User: The target is a putative quinol monooxygenase from Mangrovibacterium: MINVIATFAVLKEQTDCFLELAEELVNETVKEAGCIEYELIRDQDSRSVFIMVEKWESKEHLDSHSNSDHFRRIIPQISKLVEQEITVRVCNKVF

The starting antibody Fv, numbered sequentially along each chain, is: VH: DVQLQESGPSLVKPSQTLSLTCSVTGDSKNSDQVSWIRKFPGNRLEYMGYVILGDITNYNPSLKSRISITRDTSKNQYYLDLNSVTTEDTATYYCANFNPKYWGQGTLVTVSA VL: DIVLTQSPATLSVTPGNSVSLSCRASQSIGNMVHWYQQKSHESPRLLIKYASIRESGIPSRFSGSGSGTDFTLSINSVETEDFGMYFCQQDSVDFDTFGGGTKLEIK

Model: Every structure and binding outcome here comes from computation rather than experiment.

User: Do VH phenylalanine 98 to leucine and VL tyrosine 50 to lysine make the binder stickier?

Model: No, it is predicted to be less sticky. VH Phe98 originally rests against target Gln84 and Glu85, while VL Tyr50 touches target Leu11, Gln14 and Lys80 and hydrogen-bonds to Lys80's backbone. The mutant cannot be placed reliably; losing either ring may be responsible.

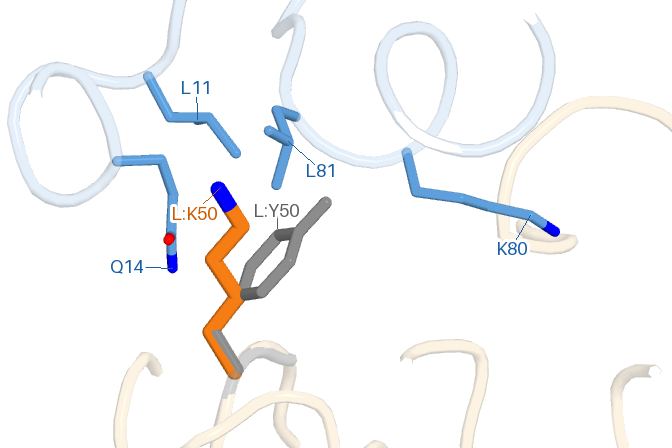
VL tyrosine 50 to lysine on the earlier pose, with the old side chain gray, the new orange, and target Leu11, Gln14 and Lys80 blue. Here and below, any dashes link polar atoms that lie close in one sampled model; some don't hold up in repeat predictions, and the text doesn't count them.

User: Suppose VH asparagine 99 to phenylalanine and VL asparagine 31 to arginine are introduced. What happens?

Model: Predicted binding weakens. VH Asn99 lies against target Lys80, and VL Asn31 hydrogen-bonds to target Gln14. The bulkier replacements may not fit, though no dependable pose emerges to confirm that.

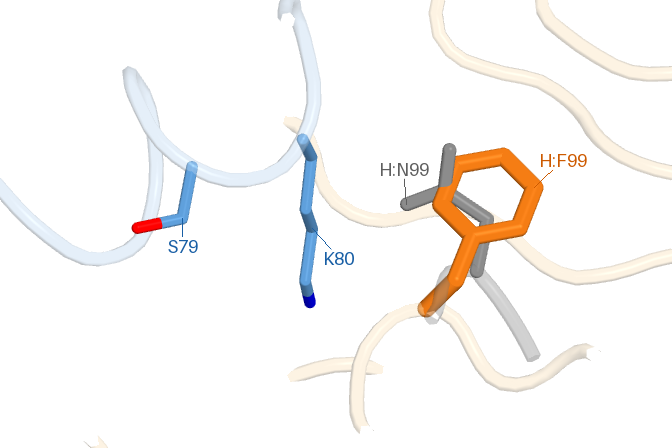
VH asparagine 99 to phenylalanine, with target Ser79 and Lys80.

User: Do VH asparagine 30 to alanine and VL methionine 32 to tyrosine weaken or strengthen binding?

Model: They are predicted to weaken it. VH Asn30 only grazes target Glu85, whereas VL Met32 sits against target Leu81. A rigid ring might crowd that spot, but the mutant's placement is uncertain.

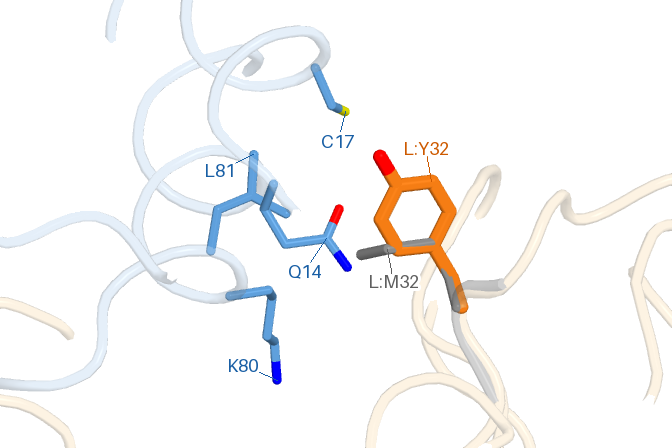
VL methionine 32 to tyrosine on the earlier pose, with target Gln14, Cys17, Lys80 and Leu81.

User: Do VH aspartate 32 to glutamate and VL tyrosine 50 to methionine make it stickier?

Model: No, it is modelled as about equally sticky, so the starting design remains the current lead. VH Glu32 keeps the backbone hydrogen bond with target Glu85 without the close approach of like charges. VL Met50 retains only target Gln14. VH Leu53 gains target Phe71, while VL Met32 loses target Leu81. Gains and losses may cancel.

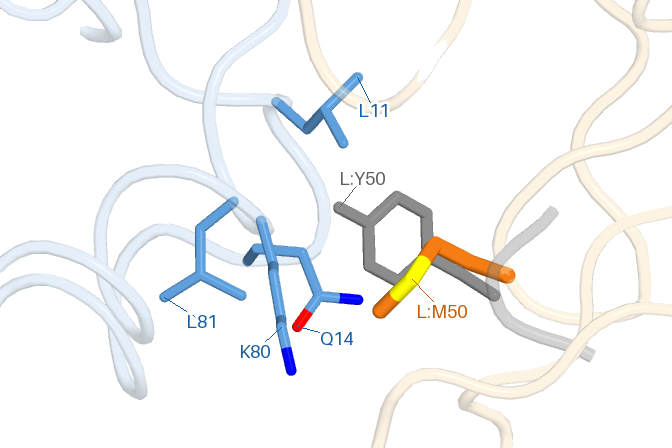
VL tyrosine 50 to methionine, with target Leu11, Gln14 and Lys80.

User: What would happen with VH aspartate 32 to arginine and VH glutamine 33 to tyrosine?

Model: Predicted binding improves, making this the current lead. VH Arg32 gives up a backbone hydrogen bond but removes a negative charge beside target Glu85, plausibly easing repulsion. VH Tyr33 preserves glutamine's packing and backbone bond there. VH Asp55 gains a salt bridge to target Arg72, and VH Ile56 replaces VH Tyr50 against target Pro76, while VL contacts with target Leu81 and Gln14 lapse. Neither substitution can be credited alone.

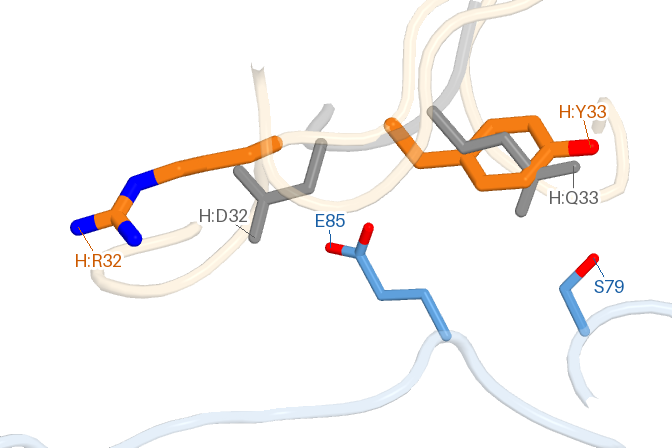
VH aspartate 32 to arginine and glutamine 33 to tyrosine, with target Ser79 and Glu85.

User: Does VH isoleucine 52 to glutamine weaken or strengthen binding?

Model: It greatly weakens predicted binding. The isoleucine nestles against Ile75, Pro76 and Ser79 on a target helix, and the mutant finds no convincing pose. A polar amide probably suits this largely nonpolar patch poorly.

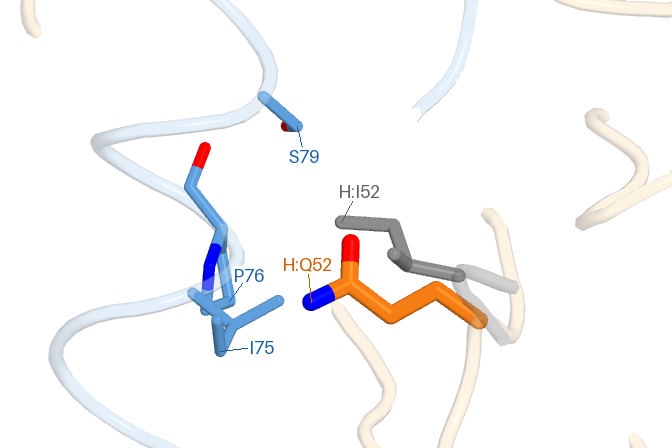
VH isoleucine 52 to glutamine on the earlier pose, with target Ile75, Pro76 and Ser79.

User: Is the binder stickier with VH phenylalanine 98 to tryptophan and VL tyrosine 50 to aspartate?

Model: No, it is predicted to be far less sticky. In the current lead, VH Phe98 spans target Val82 through Glu85, and VL Tyr50 touches target Leu11 and bonds to the Val82 backbone. Tryptophan may be too large, or aspartate repelled by this acidic loop; no reliable structure settles it.

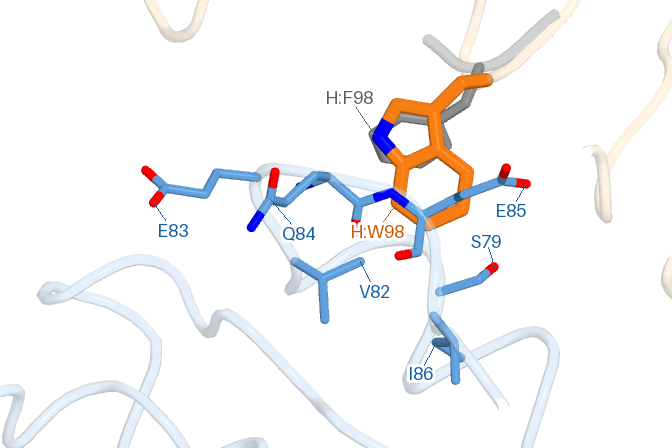
VH phenylalanine 98 to tryptophan on the earlier pose, with target Val82 through Ile86.

User: Suppose the substitutions are VH serine 31 to alanine and VH phenylalanine 98 to isoleucine?

Model: Binding is expected to weaken sharply. Alanine lacks the hydroxyl of VH Ser31, a hydrogen-bond partner of target Glu85, and branched isoleucine may not lie along the loop as a flat ring does. The mutant's own contacts are unresolved.

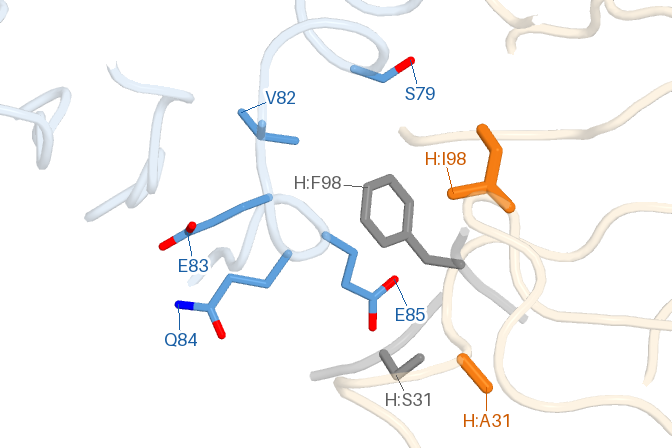
VH serine 31 to alanine and phenylalanine 98 to isoleucine on the earlier pose, with target Val82 through Glu85.

User: Do VH isoleucine 56 to lysine and VH phenylalanine 98 to asparagine weaken or strengthen binding?

Model: They weaken predicted binding severely, leaving no trustworthy pose. VH Ile56 covers target Phe71, Arg72, Ile75 and Pro76, where lysine could meet both nonpolar surface and a like charge. Asparagine meanwhile removes the ring from beside the loop.

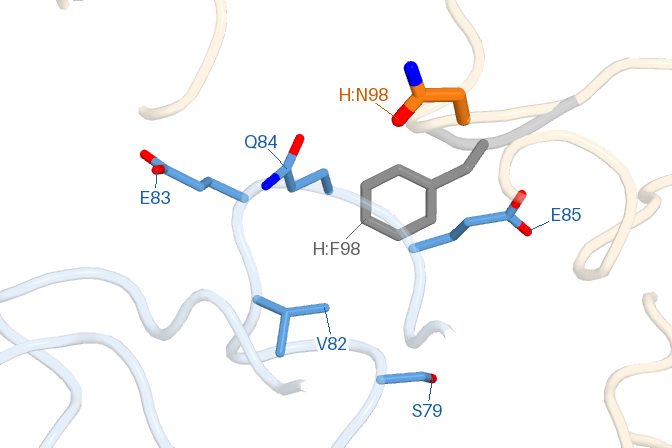
VH phenylalanine 98 to asparagine on the earlier pose, with target Val82 through Glu85.

User: Do VH tyrosine 50 to glutamate, VH leucine 53 to valine and VL aspartate 94 to glutamate make it stickier?

Model: No, far less sticky, by prediction. VH Leu53 leans on target Phe71 and Ile86. VH Tyr50 only brushes target Pro76, Ser79 and Lys80, and VL Asp94 skims that lysine. With three substitutions and no settled pose, the cause is unclear.

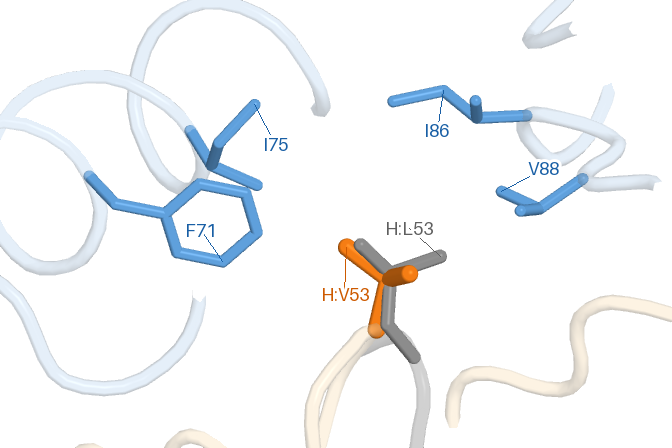
VH leucine 53 to valine, with target Phe71, Ile75, Ile86 and Val88.

User: What if VL takes valine 33 to leucine, aspartate 91 to leucine and phenylalanine 95 to histidine?

Model: Little change is predicted, and the current lead stays. VL Leu91 turns a glancing contact with target Lys80 into packing and a backbone hydrogen bond, and VL Val93 adds another such bond, without evident benefit. VL positions 33 and 95 make no lasting contact before or after.

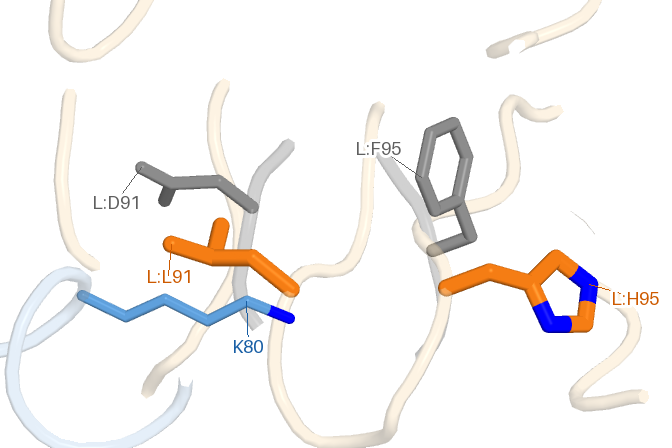
VL aspartate 91 to leucine and phenylalanine 95 to histidine, with target Lys80.

User: Does VL isoleucine 53 to arginine weaken or strengthen binding?

Model: It strengthens predicted binding and is carried forward. The isoleucine has no steady partner in the current lead, whereas arginine forms a salt bridge with target Glu83, which VL Tyr50 now also touches. A long, positive side chain appears to complement the acidic loop.

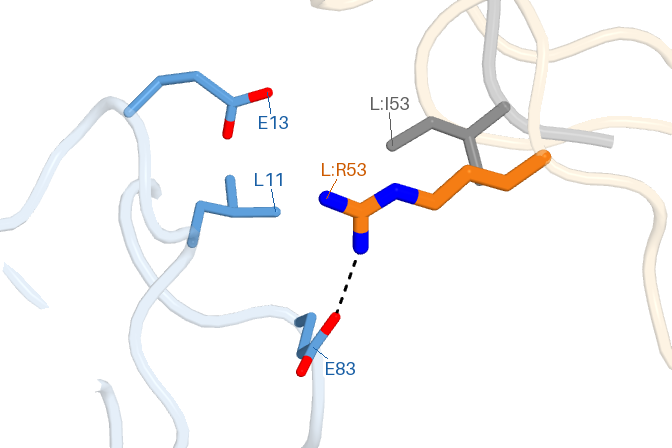
VL isoleucine 53 to arginine, with target Leu11, Glu13 and Glu83.

User: Do VH asparagine 58 to valine and VL aspartate 91 to asparagine make it stickier?

Model: Yes, it is modelled as stickier, and both join the current lead. VH Val58 meets target Pro76, where asparagine had no stable contact, and VH Leu53 picks up target Val88. VL position 91 still only grazes target Lys80. Added nonpolar contact may help, but the substitutions are not separated.

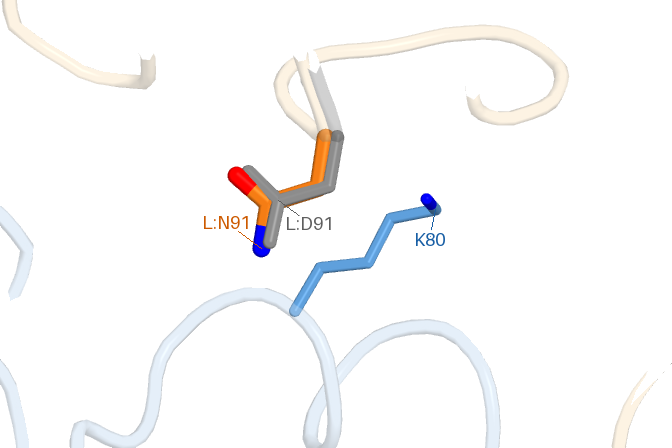
VL aspartate 91 to asparagine, with target Lys80.

User: Suppose VH receives asparagine 30 to lysine, tyrosine 33 to tryptophan and aspartate 55 to valine. What follows?

Model: Predicted binding improves, and all three are kept. VH Trp33 retains the packing and backbone bond with target Glu85 and also reaches Ser79. VH Val55 trades the salt bridge to target Arg72 for a backbone hydrogen bond, and VH Lys30 drops faint contacts with target Glu85 and Arg89. The two contacts just gained by VH Val58 and Leu53 disappear. The larger ring may outweigh these losses, though its share is unknown.

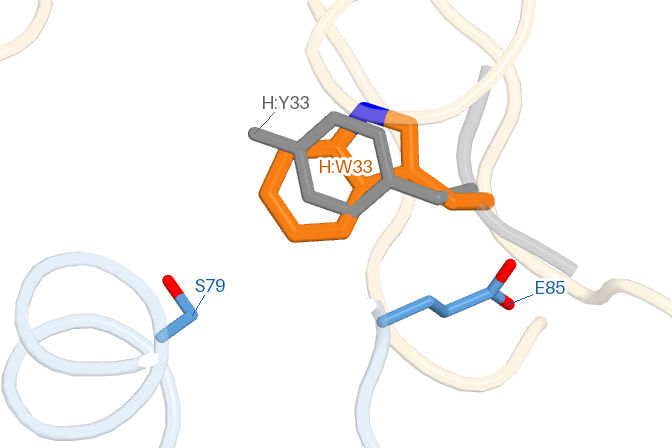
VH tyrosine 33 to tryptophan, with target Ser79 and Glu85.

User: Does VH phenylalanine 98 to leucine alone weaken or strengthen binding?

Model: It greatly weakens predicted binding. Leucine keeps target Gln84 and Glu85 but misses Val82 and Glu83. VH Ser31 also loses its bond to target Glu85, although VH Lys30 gains target Thr87. Hydrophobicity alone seems insufficient without the ring's breadth.

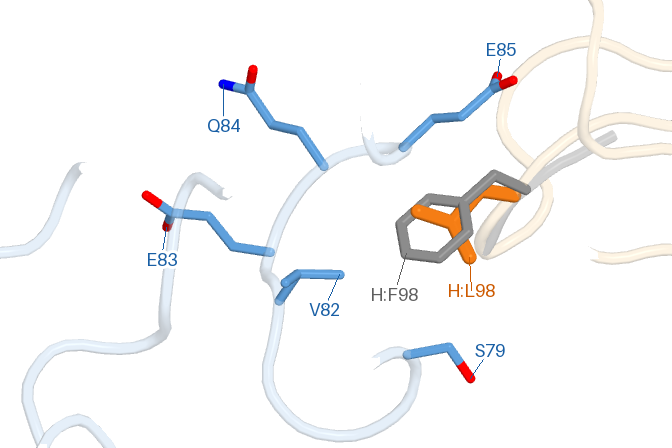
VH phenylalanine 98 to leucine, with target Val82 through Glu85.

User: Do VH arginine 32 to serine and VH leucine 53 to valine make it stickier?

Model: No, it is computed to be less sticky. VH Ser32 keeps the backbone bond to target Glu85, VH Val53 adds target Phe71 and Val88 to Ile86, and VH Val55 also reaches that phenylalanine. However, VH Ser31 loses its bond to target Glu85. That loss, or removing positive charge nearby, may outweigh the extra packing.

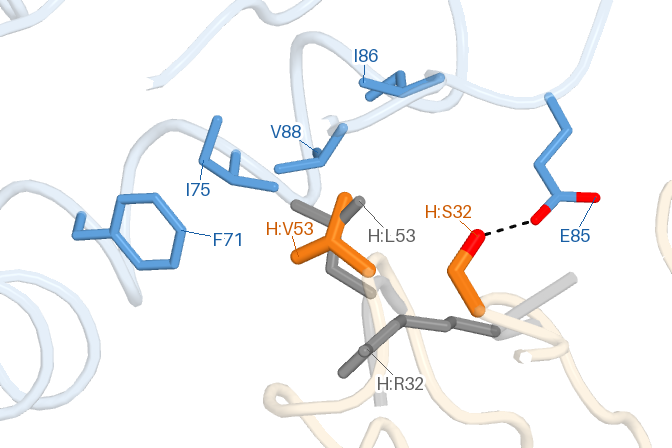
VH arginine 32 to serine and leucine 53 to valine, with target Phe71, Glu85, Ile86 and Val88.

User: Which design comes out best, and what does this target want?

Model: The mutant that introduces VH Trp33 leads, with far better predicted binding than the start: VH: DVQLQESGPSLVKPSQTLSLTCSVTGDSKKSRWVSWIRKFPGNRLEYMGYVILGVITVYNPSLKSRISITRDTSKNQYYLDLNSVTTEDTATYYCANFNPKYWGQGTLVTVSA VL: DIVLTQSPATLSVTPGNSVSLSCRASQSIGNMVHWYQQKSHESPRLLIKYASRRESGIPSRFSGSGSGTDFTLSINSVETEDFGMYFCQQNSVDFDTFGGGTKLEIK

It carries VH Lys30, Arg32, Trp33, Val55 and Val58, plus VL Arg53 and Asn91.

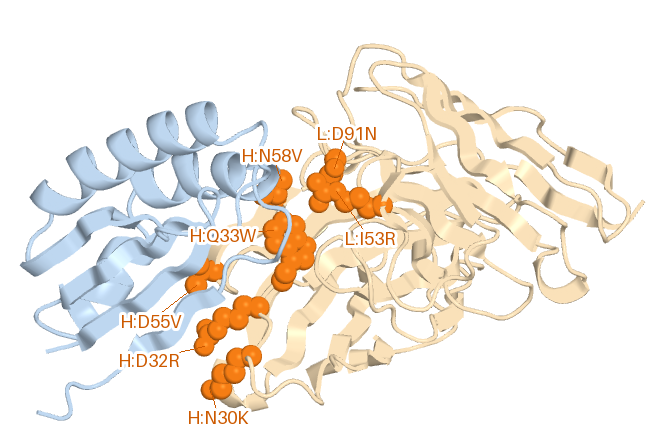
The final complex, with the target pale blue, the binder pale orange and substituted side chains as orange spheres.

Along the target's acidic Val82 to Glu85 loop, the predictions favor phenylalanine at VH 98 and arginine at VL 53, both supported by single substitutions. Combined substitutions suggest hydrogen-bonding VH Ser31, positive VH Arg32, and aromatic VH Trp33 and VL Tyr50. Against the target's helical Phe71 to Ser79 stretch, they favor nonpolar VH Ile52 and probably VH Ile56, with VH Leu53 on nearby target Ile86. VL Asp96 forms a salt bridge with target Lys80, though its importance is untested.

The predictions argue against replacing VH Phe98, putting polar residues on the nonpolar helical patch and, more tentatively, placing negative charge beside the acidic loop.